# Editing an antibody Fv against a Crp-type HTH domain

The target is the Crp-type HTH domain of the anaerobic regulatory protein from Aggregatibacter actinomycetemcomitans.

Target sequence: MNAEERLAAFIYNLSQRYSARGFSAREFRLTMTRGDIGNYLGLTVETISRLLGRFQKLGVLSVQGKYITINNMA

Starting Fv, numbered sequentially along each chain: VH: EVQLVESGGGLVQPGGSLRLSCAASGFTLSDYEMNWVRQAPGKGLEWVGEITPKLLSSTTHYAESVKGRFTISRDDSKNSLYLQMNSLKTEDTAVYYCARDPGNFLIPPDDEDEDVPWGQGTTVTVSS VL: DIVMTQTPLSLSVTPGQPASISCKSSQSLLIASGRNPLNWVLQKPGQSPQRLIYEASNRASGVPDRFSGSGSGTDFTLKISRVEAEDVGVYYCMQELTLDTFGQGTKLEIK

Predicted structure:
Amino acid sequence: MNAEERLAAFIYNLSQRYSARGFSAREFRLTMTRGDIGNYLGLTVETISRLLGRFQKLGVLSVQGKYITINNMA
Amino acid sequence: EVQLVESGGGLVQPGGSLRLSCAASGFTLSDYEMNWVRQAPGKGLEWVGEITPKLLSSTTHYAESVKGRFTISRDDSKNSLYLQMNSLKTEDTAVYYCARDPGNFLIPPDDEDEDVPWGQGTTVTVSS
Amino acid sequence: DIVMTQTPLSLSVTPGQPASISCKSSQSLLIASGRNPLNWVLQKPGQSPQRLIYEASNRASGVPDRFSGSGSGTDFTLKISRVEAEDVGVYYCMQELTLDTFGQGTKLEIK
Repeated sequence: MNAEERLAAFIYNLSQRYSARGFSAREFRLTMTRGDIGNYLGLTVETISRLLGRFQKLGVLSVQGKYITINNMA
Repeated sequence: EVQLVESGGGLVQPGGSLRLSCAASGFTLSDYEMNWVRQAPGKGLEWVGEITPKLLSSTTHYAESVKGRFTISRDDSKNSLYLQMNSLKTEDTAVYYCARDPGNFLIPPDDEDEDVPWGQGTTVTVSS
Repeated sequence: DIVMTQTPLSLSVTPGQPASISCKSSQSLLIASGRNPLNWVLQKPGQSPQRLIYEASNRASGVPDRFSGSGSGTDFTLKISRVEAEDVGVYYCMQELTLDTFGQGTKLEIK
């Protein structure tokens, strides 16, 4: 998977794991810094920041502090 | 019954080390974001740091005033949270509390009351 | 870091009268879902802090209904409709949008 696909899969997997625990699949805390995410995925902070910025511009998700809101599951 | 109990406080010299413990009962610690908060004598509350749930790889974050000196850890088998404090300074003198965030979302799905009281605190005094 | 500013820092109230405490954040706390991760915490004399309000307006379990929270974005208010003697203590607002930060505290006293 390319970097964009890896980040999207990571977010989707977290959404599903929260849902399996009875929490919202569409709004959840992601209390990981961009550095934390990069270390987990093997991607640079710059790449994570650029990809999250693109996802937000497309209206797919919003990232505000610790919180992710998924606006479109496509 | 949901409960948090801090321990391990005491008197220590500047430059010394101390490890605080927070024992949880009534819930699984590793499912929640956990925090250390301190209160210097006569002062307000100050956030010290956090450890994220196991789901988020148990990453830790710290206030700048303690970064590099304090380490938060969790022992899942003992359902306990720890604060390792090194290179202690007199300004670290405070009552230390552990506290649970309310979880991923502010209300549990089953309408269960999840309001976890703060612990009683443990006092750390750093004095020469 | 998000700075939380409380006003007033001290409040003297006659029993039975209302009280109001303001909390302003240096950045909006409003997330896309419409929620605001803003808590109100009370520390009574000699006690540990206890949560009164979460998500700006929801009362924590066991908190009397004379306490109410309101506001969104950057401006938040805690109101006590009728102050009682047991309400004395220091009230803090705290944001959880980013790294947790507390306001300076508001000391409530009975006149």

Every structure and effect on binding we discuss is a computed prediction, not a laboratory measurement.

## The heavy-chain loops

We begin with heavy L56R. The predicted outcome: it destabilizes the complex. Heavy L56, in CDR-H2, nestles against the target's L14, L30, T31 and M32, while the arginine variant cannot be placed reliably. A long, charged side chain may be hard to fit into this largely nonpolar patch. The starting design remains the current lead.

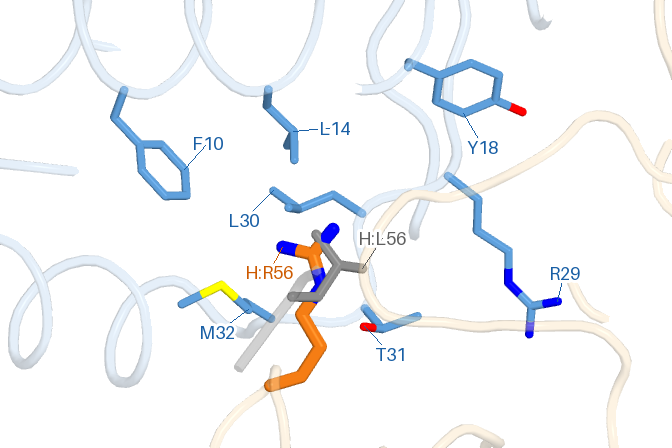
Heavy L56R near target L14, L30, T31 and M32, with the old side chain gray, the new one orange and target residues blue. Only one of the repeated predictions is pictured each time, with dashes for its possible hydrogen bonds; the text counts only contacts that most of the models share.

If we apply heavy L55E and heavy F105I, binding is predicted to go down. In the current lead, heavy L55 touches target L14, R17 and Y18, and heavy F105 touches target E27. The variant's placement is too uncertain to explain the loss, and we keep neither edit.

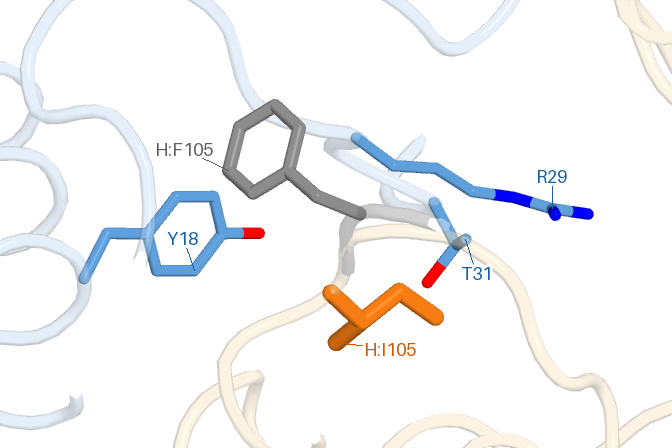
Heavy F105I near target Y18, R29 and T31, with the old binder laid onto the new pose.

If we make the edit heavy T59Y, the Fv is expected to bind more strongly. Threonine touches only target D36. Tyrosine keeps that contact, reaches target M32 and hydrogen-bonds to the D36 backbone, while heavy H61 picks up target T33. The longer aromatic side chain seems to bridge a gap that threonine cannot. This becomes the current lead.

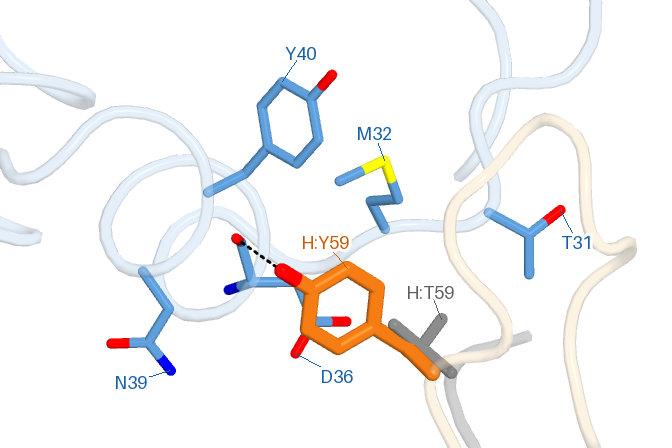
Heavy T59Y beside target M32, D36, N39 and Y40.

## CDR-H2 and the CDR3 loops

The variant with heavy L55A and light L97F is predicted to be slightly less able to bind. Alanine trades target L14, R17 and Y18 for R21. Phenylalanine holds target Q64, G65 and the K66 backbone but loses Y67. Heavy E33 and E50 also lose their salt bridges to target K66. We cannot divide the cost between the edits, and both are dropped.

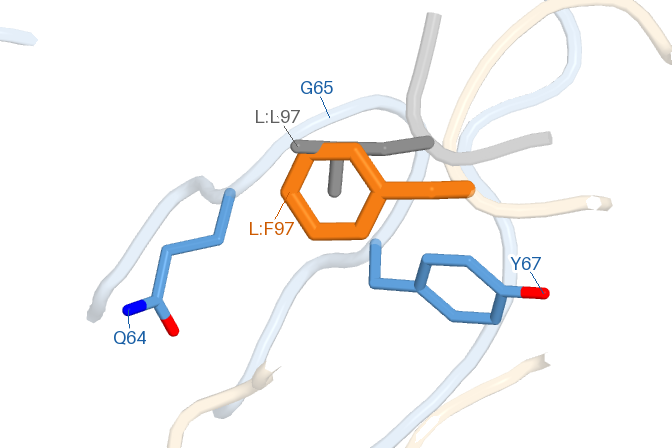
Light L97F beside target Q64, G65 and Y67.

Following heavy F105P, the modelled complex is about equally stable. In the current lead this phenylalanine has no lasting contact, and proline only grazes target Y67. Heavy N104 gains a hydrogen bond to the backbone of target E27, while light R35 loses its salt bridge to that residue. Such shifts may cancel out, and the current lead stays.

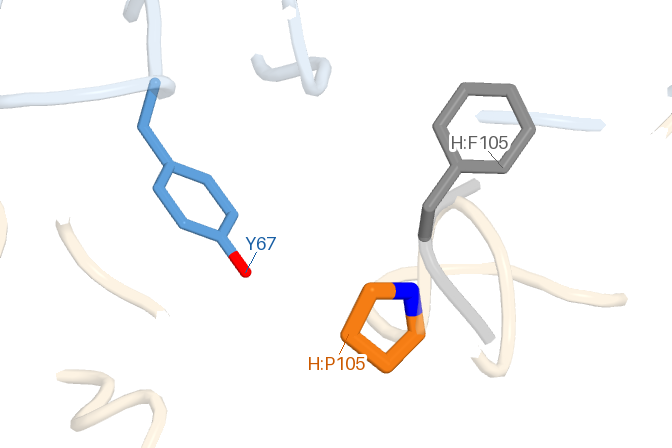
Heavy F105P near target Y67, with the old binder laid onto the new pose.

The next step is heavy F105I, and its computed outcome is a less stable complex. Where phenylalanine has no steady partner, isoleucine meets target Y18, F23 and F28 and pairs its backbone with that of R29. But heavy E33, L56 and H61 lose packing against target T31, M32 and T33, respectively. Perhaps the local gain disturbs a more valuable patch. We leave it behind.

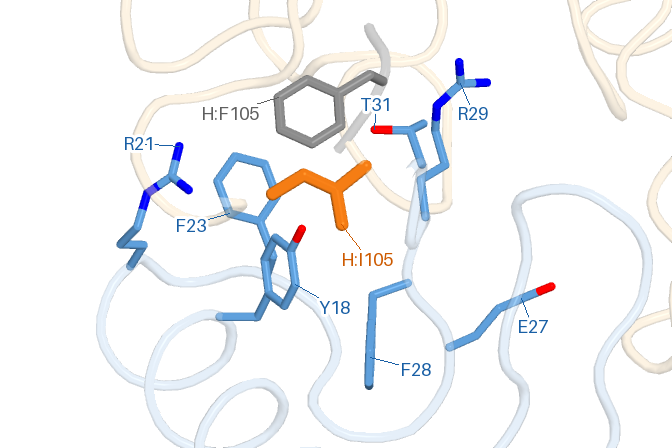
Heavy F105I among target Y18, F23, F28 and R29.

If we apply heavy L56Q, predicted binding goes up. Glutamine keeps leucine's packing against target L14, L30 and M32, and adds hydrogen bonds to Y18, T31 and the backbone of R29, T31 and M32. Meanwhile, light E96 exchanges its salt bridge to target R29 for a backbone hydrogen bond.

So this greasy-looking patch also offers polar partners. A neutral amide can apparently satisfy them where leucine cannot, without arginine's bulk and charge. Heavy Q56 joins heavy Y59 in the current lead.

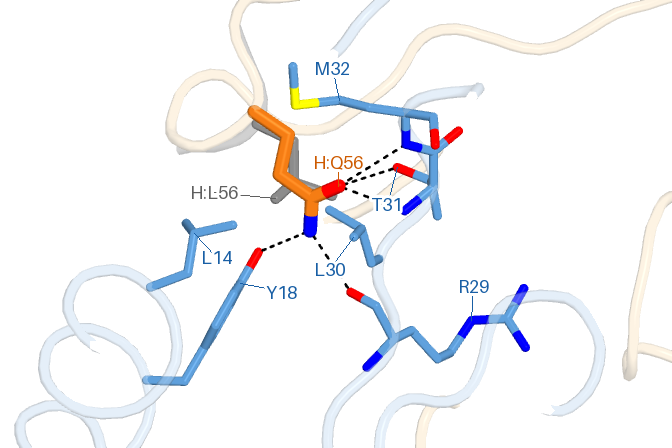
Heavy L56Q among target L14, Y18, R29, L30, T31 and M32.

## Around the target's R21, T31 and K66

If we make the edit heavy D31R, the Fv is expected to bind less strongly. Aspartate forms a salt bridge with target R21, whereas arginine puts one positive charge beside another. Repulsion is the likely cost, and heavy L55 also loses touch with target R17. We keep aspartate.

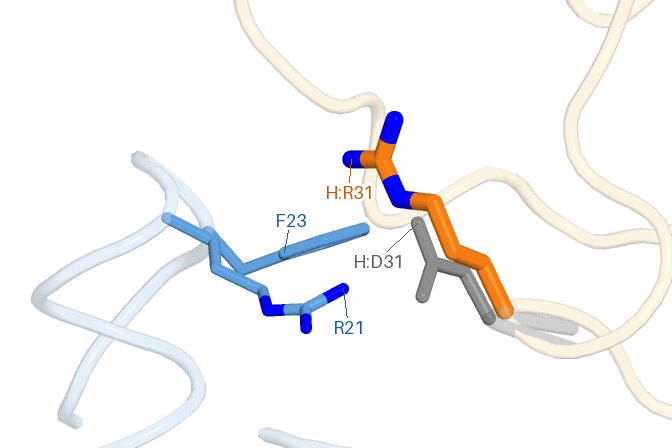
Heavy D31R near target R21 and F23.

The variant with heavy T52M and light L97E is predicted to be far less able to bind. Methionine keeps threonine's contact with target T31 and adds M32. Glutamate gains a hydrogen bond to target Q64 but gives up Y67, and light A32 loses its hold on target Q64 and T69. A charge may suit this surface poorly, or methionine may crowd its neighbors; this step cannot tell us which. Neither edit stays.

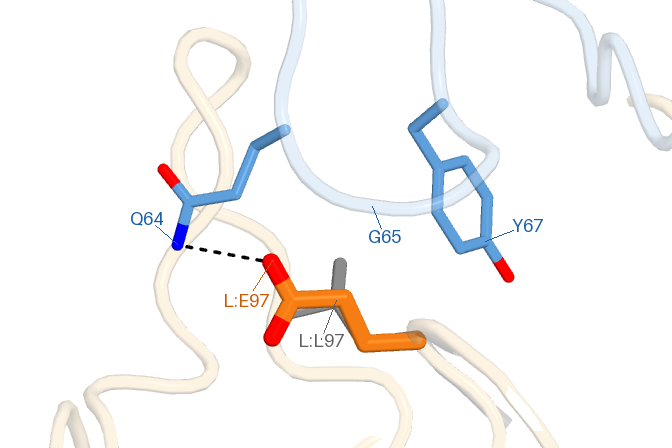
Light L97E beside target Q64, G65 and Y67.

Following heavy E33F, the modelled complex is far less stable. Glutamate rests against target T31 and forms salt bridges with both R29 and K66. With phenylalanine, no dependable arrangement emerges. We can infer that these positive charges need an acidic partner, which an aromatic ring cannot supply. Glutamate stays.

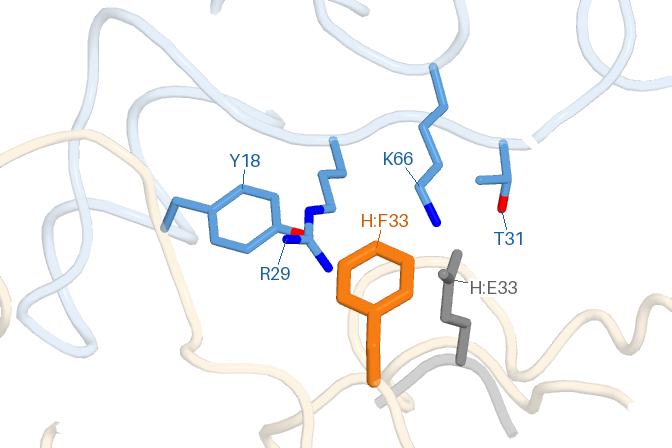
Heavy E33F near target R29, T31 and K66.

## CDR-H3 beside the target's E27

We return to heavy F105I, now with heavy Q56 present. The predicted outcome: it probably destabilizes the complex. Here phenylalanine lies against target E27 and Y67. Isoleucine keeps both and adds target F28, but heavy L55 loses target Y18 and heavy I107 loses target F23. With gains elsewhere too, the contacts give no clear explanation. The current lead stands.

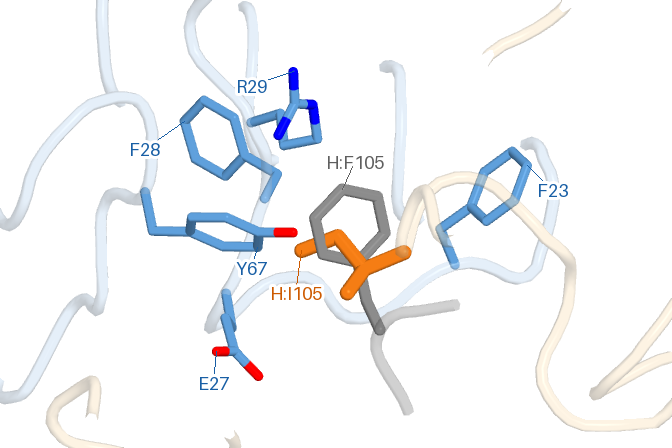
Heavy F105I beside target E27, F28 and Y67.

If we apply heavy F105P instead, computed binding stays roughly flat. Proline gives up the contacts with target E27 and Y67, while the backbone of heavy P102 gains a hydrogen bond to target R29. The ring's contacts therefore seem dispensable, but with no improvement the current lead is unchanged.

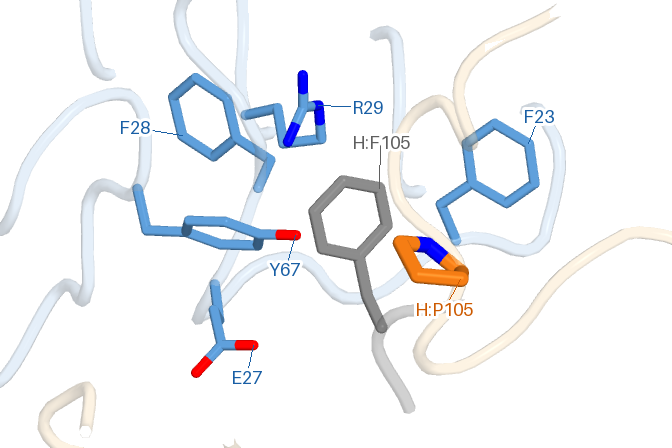
Heavy F105P near target E27, R29 and Y67.

## The edges of the interface

If we make the edits heavy S57L and light E96T, the Fv is expected to bind more strongly. Serine only brushes target Y40, whereas leucine settles against it. At light position 96, the backbone hydrogen bond to target R29 survives the change of side chain. Nonpolar packing against the tyrosine is a plausible source of the gain, although neither edit is tested alone. Both enter the current lead.

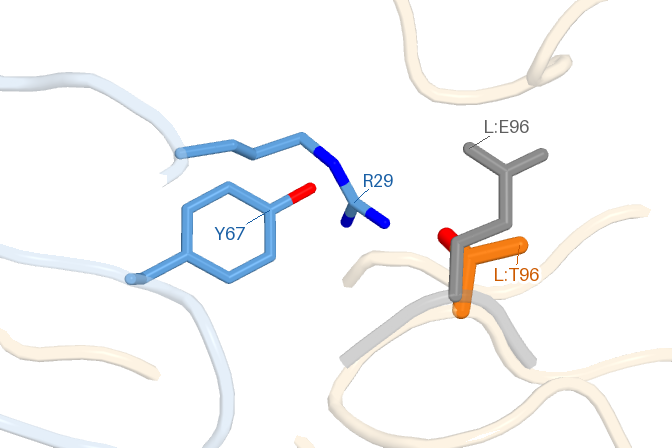
Light E96T near target R29 and Y67.

The variant with heavy F105P and light L99Y is predicted to be about as able to bind. Phenylalanine now just skims target F23, while proline meets F28 and R29. Tyrosine firms up leucine's faint contact with target K66. However, heavy L55 loses target Y18 and R21, which may offset the gains. We carry neither forward.

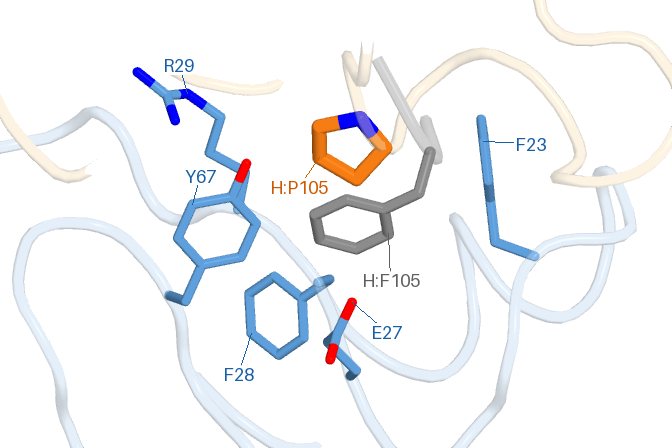
Heavy F105P near target F23, F28 and R29.

Following heavy I107R and light I31L, the modelled complex is about equally stable. Arginine makes fuller contact with target F23 than isoleucine does. On the light chain, leucine touches target Q64 and Y67 just as its isomer does, though light A32 loses target T69. These look like minor exchanges, and the current lead stays.

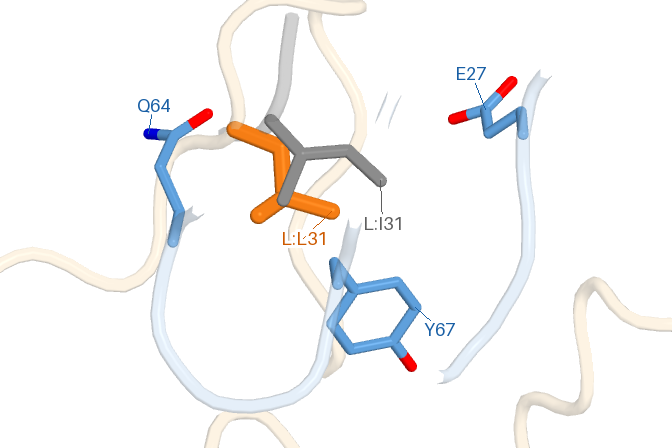
Light I31L beside target E27, Q64 and Y67.

Now we take heavy I107V. The computed outcome: it leaves the complex about as stable. Isoleucine hardly reaches target F23, and valine only grazes G22 and F23. Trimming such a loosely engaged side chain presumably costs little. We keep isoleucine.

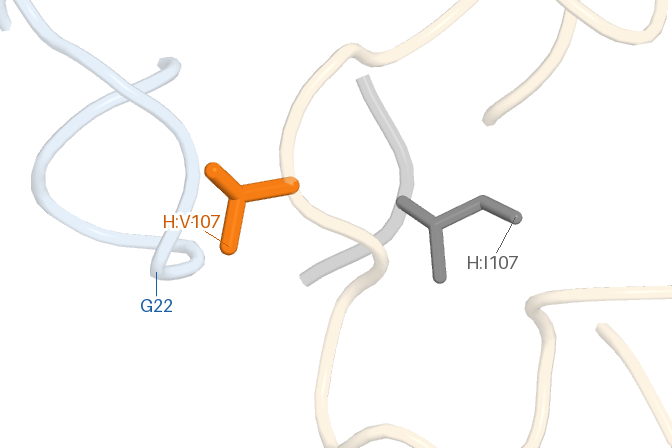
Heavy I107V near target G22, with the old binder laid onto the new pose.

If we apply light E55M, predicted binding stays essentially flat. This CDR-L2 glutamate has no consistent partner, and methionine makes only glancing contact with target Y67. The position seems too peripheral to matter much, and the edit is not kept.

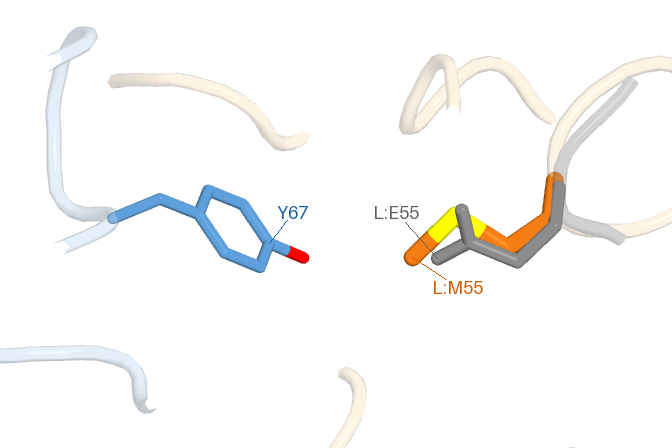
Light E55M near target Y67.

## The whole interface

The best design carries heavy L56Q, S57L and T59Y together with light E96T. It is predicted to bind far better than the starting Fv, with moderate confidence in the modelled interface.

Its sequence: VH: EVQLVESGGGLVQPGGSLRLSCAASGFTLSDYEMNWVRQAPGKGLEWVGEITPKLQLSYTHYAESVKGRFTISRDDSKNSLYLQMNSLKTEDTAVYYCARDPGNFLIPPDDEDEDVPWGQGTTVTVSS VL: DIVMTQTPLSLSVTPGQPASISCKSSQSLLIASGRNPLNWVLQKPGQSPQRLIYEASNRASGVPDRFSGSGSGTDFTLKISRVEAEDVGVYYCMQTLTLDTFGQGTKLEIK

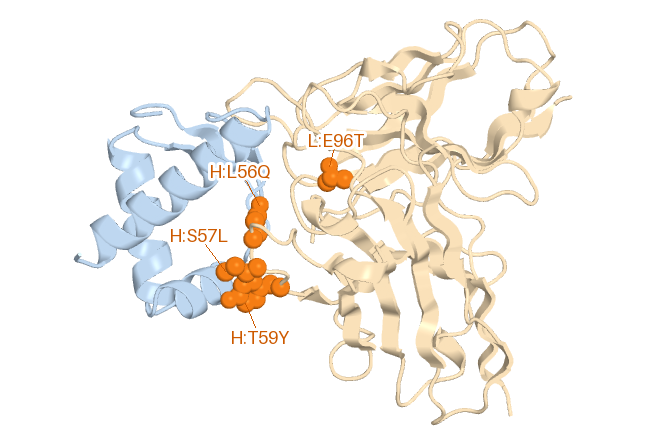
The final complex, with the target pale blue, the binder pale orange and side chains that differ from the start as orange spheres.

So what does this target want? In CDR-H2, the predictions favor side chains that both pack and hydrogen-bond: glutamine at heavy 56, against the target's R29 to M32 stretch, and tyrosine at heavy 59, against M32 and D36. They also lean toward leucine at heavy 55, by target R17 and Y18, and at heavy 57, by target Y40, though that evidence comes from paired edits.

They favor an acid at heavy 33, facing target R29 and K66, with heavy E50 also pairing with that lysine. Nonpolar light I31, P37 and L97 cover target Y67, and light S33 and R35 engage target E27. Light 96 bonds through its backbone and appears not to need a charge.

The predictions argue against arginine at heavy 31 or 56, phenylalanine at heavy 33, isoleucine at heavy 105 and, more tentatively, an aromatic or acidic replacement for light L97. Extra contacts in CDR-H3 bring no predicted benefit here, so weigh each new contact against what the rest of the interface gives up.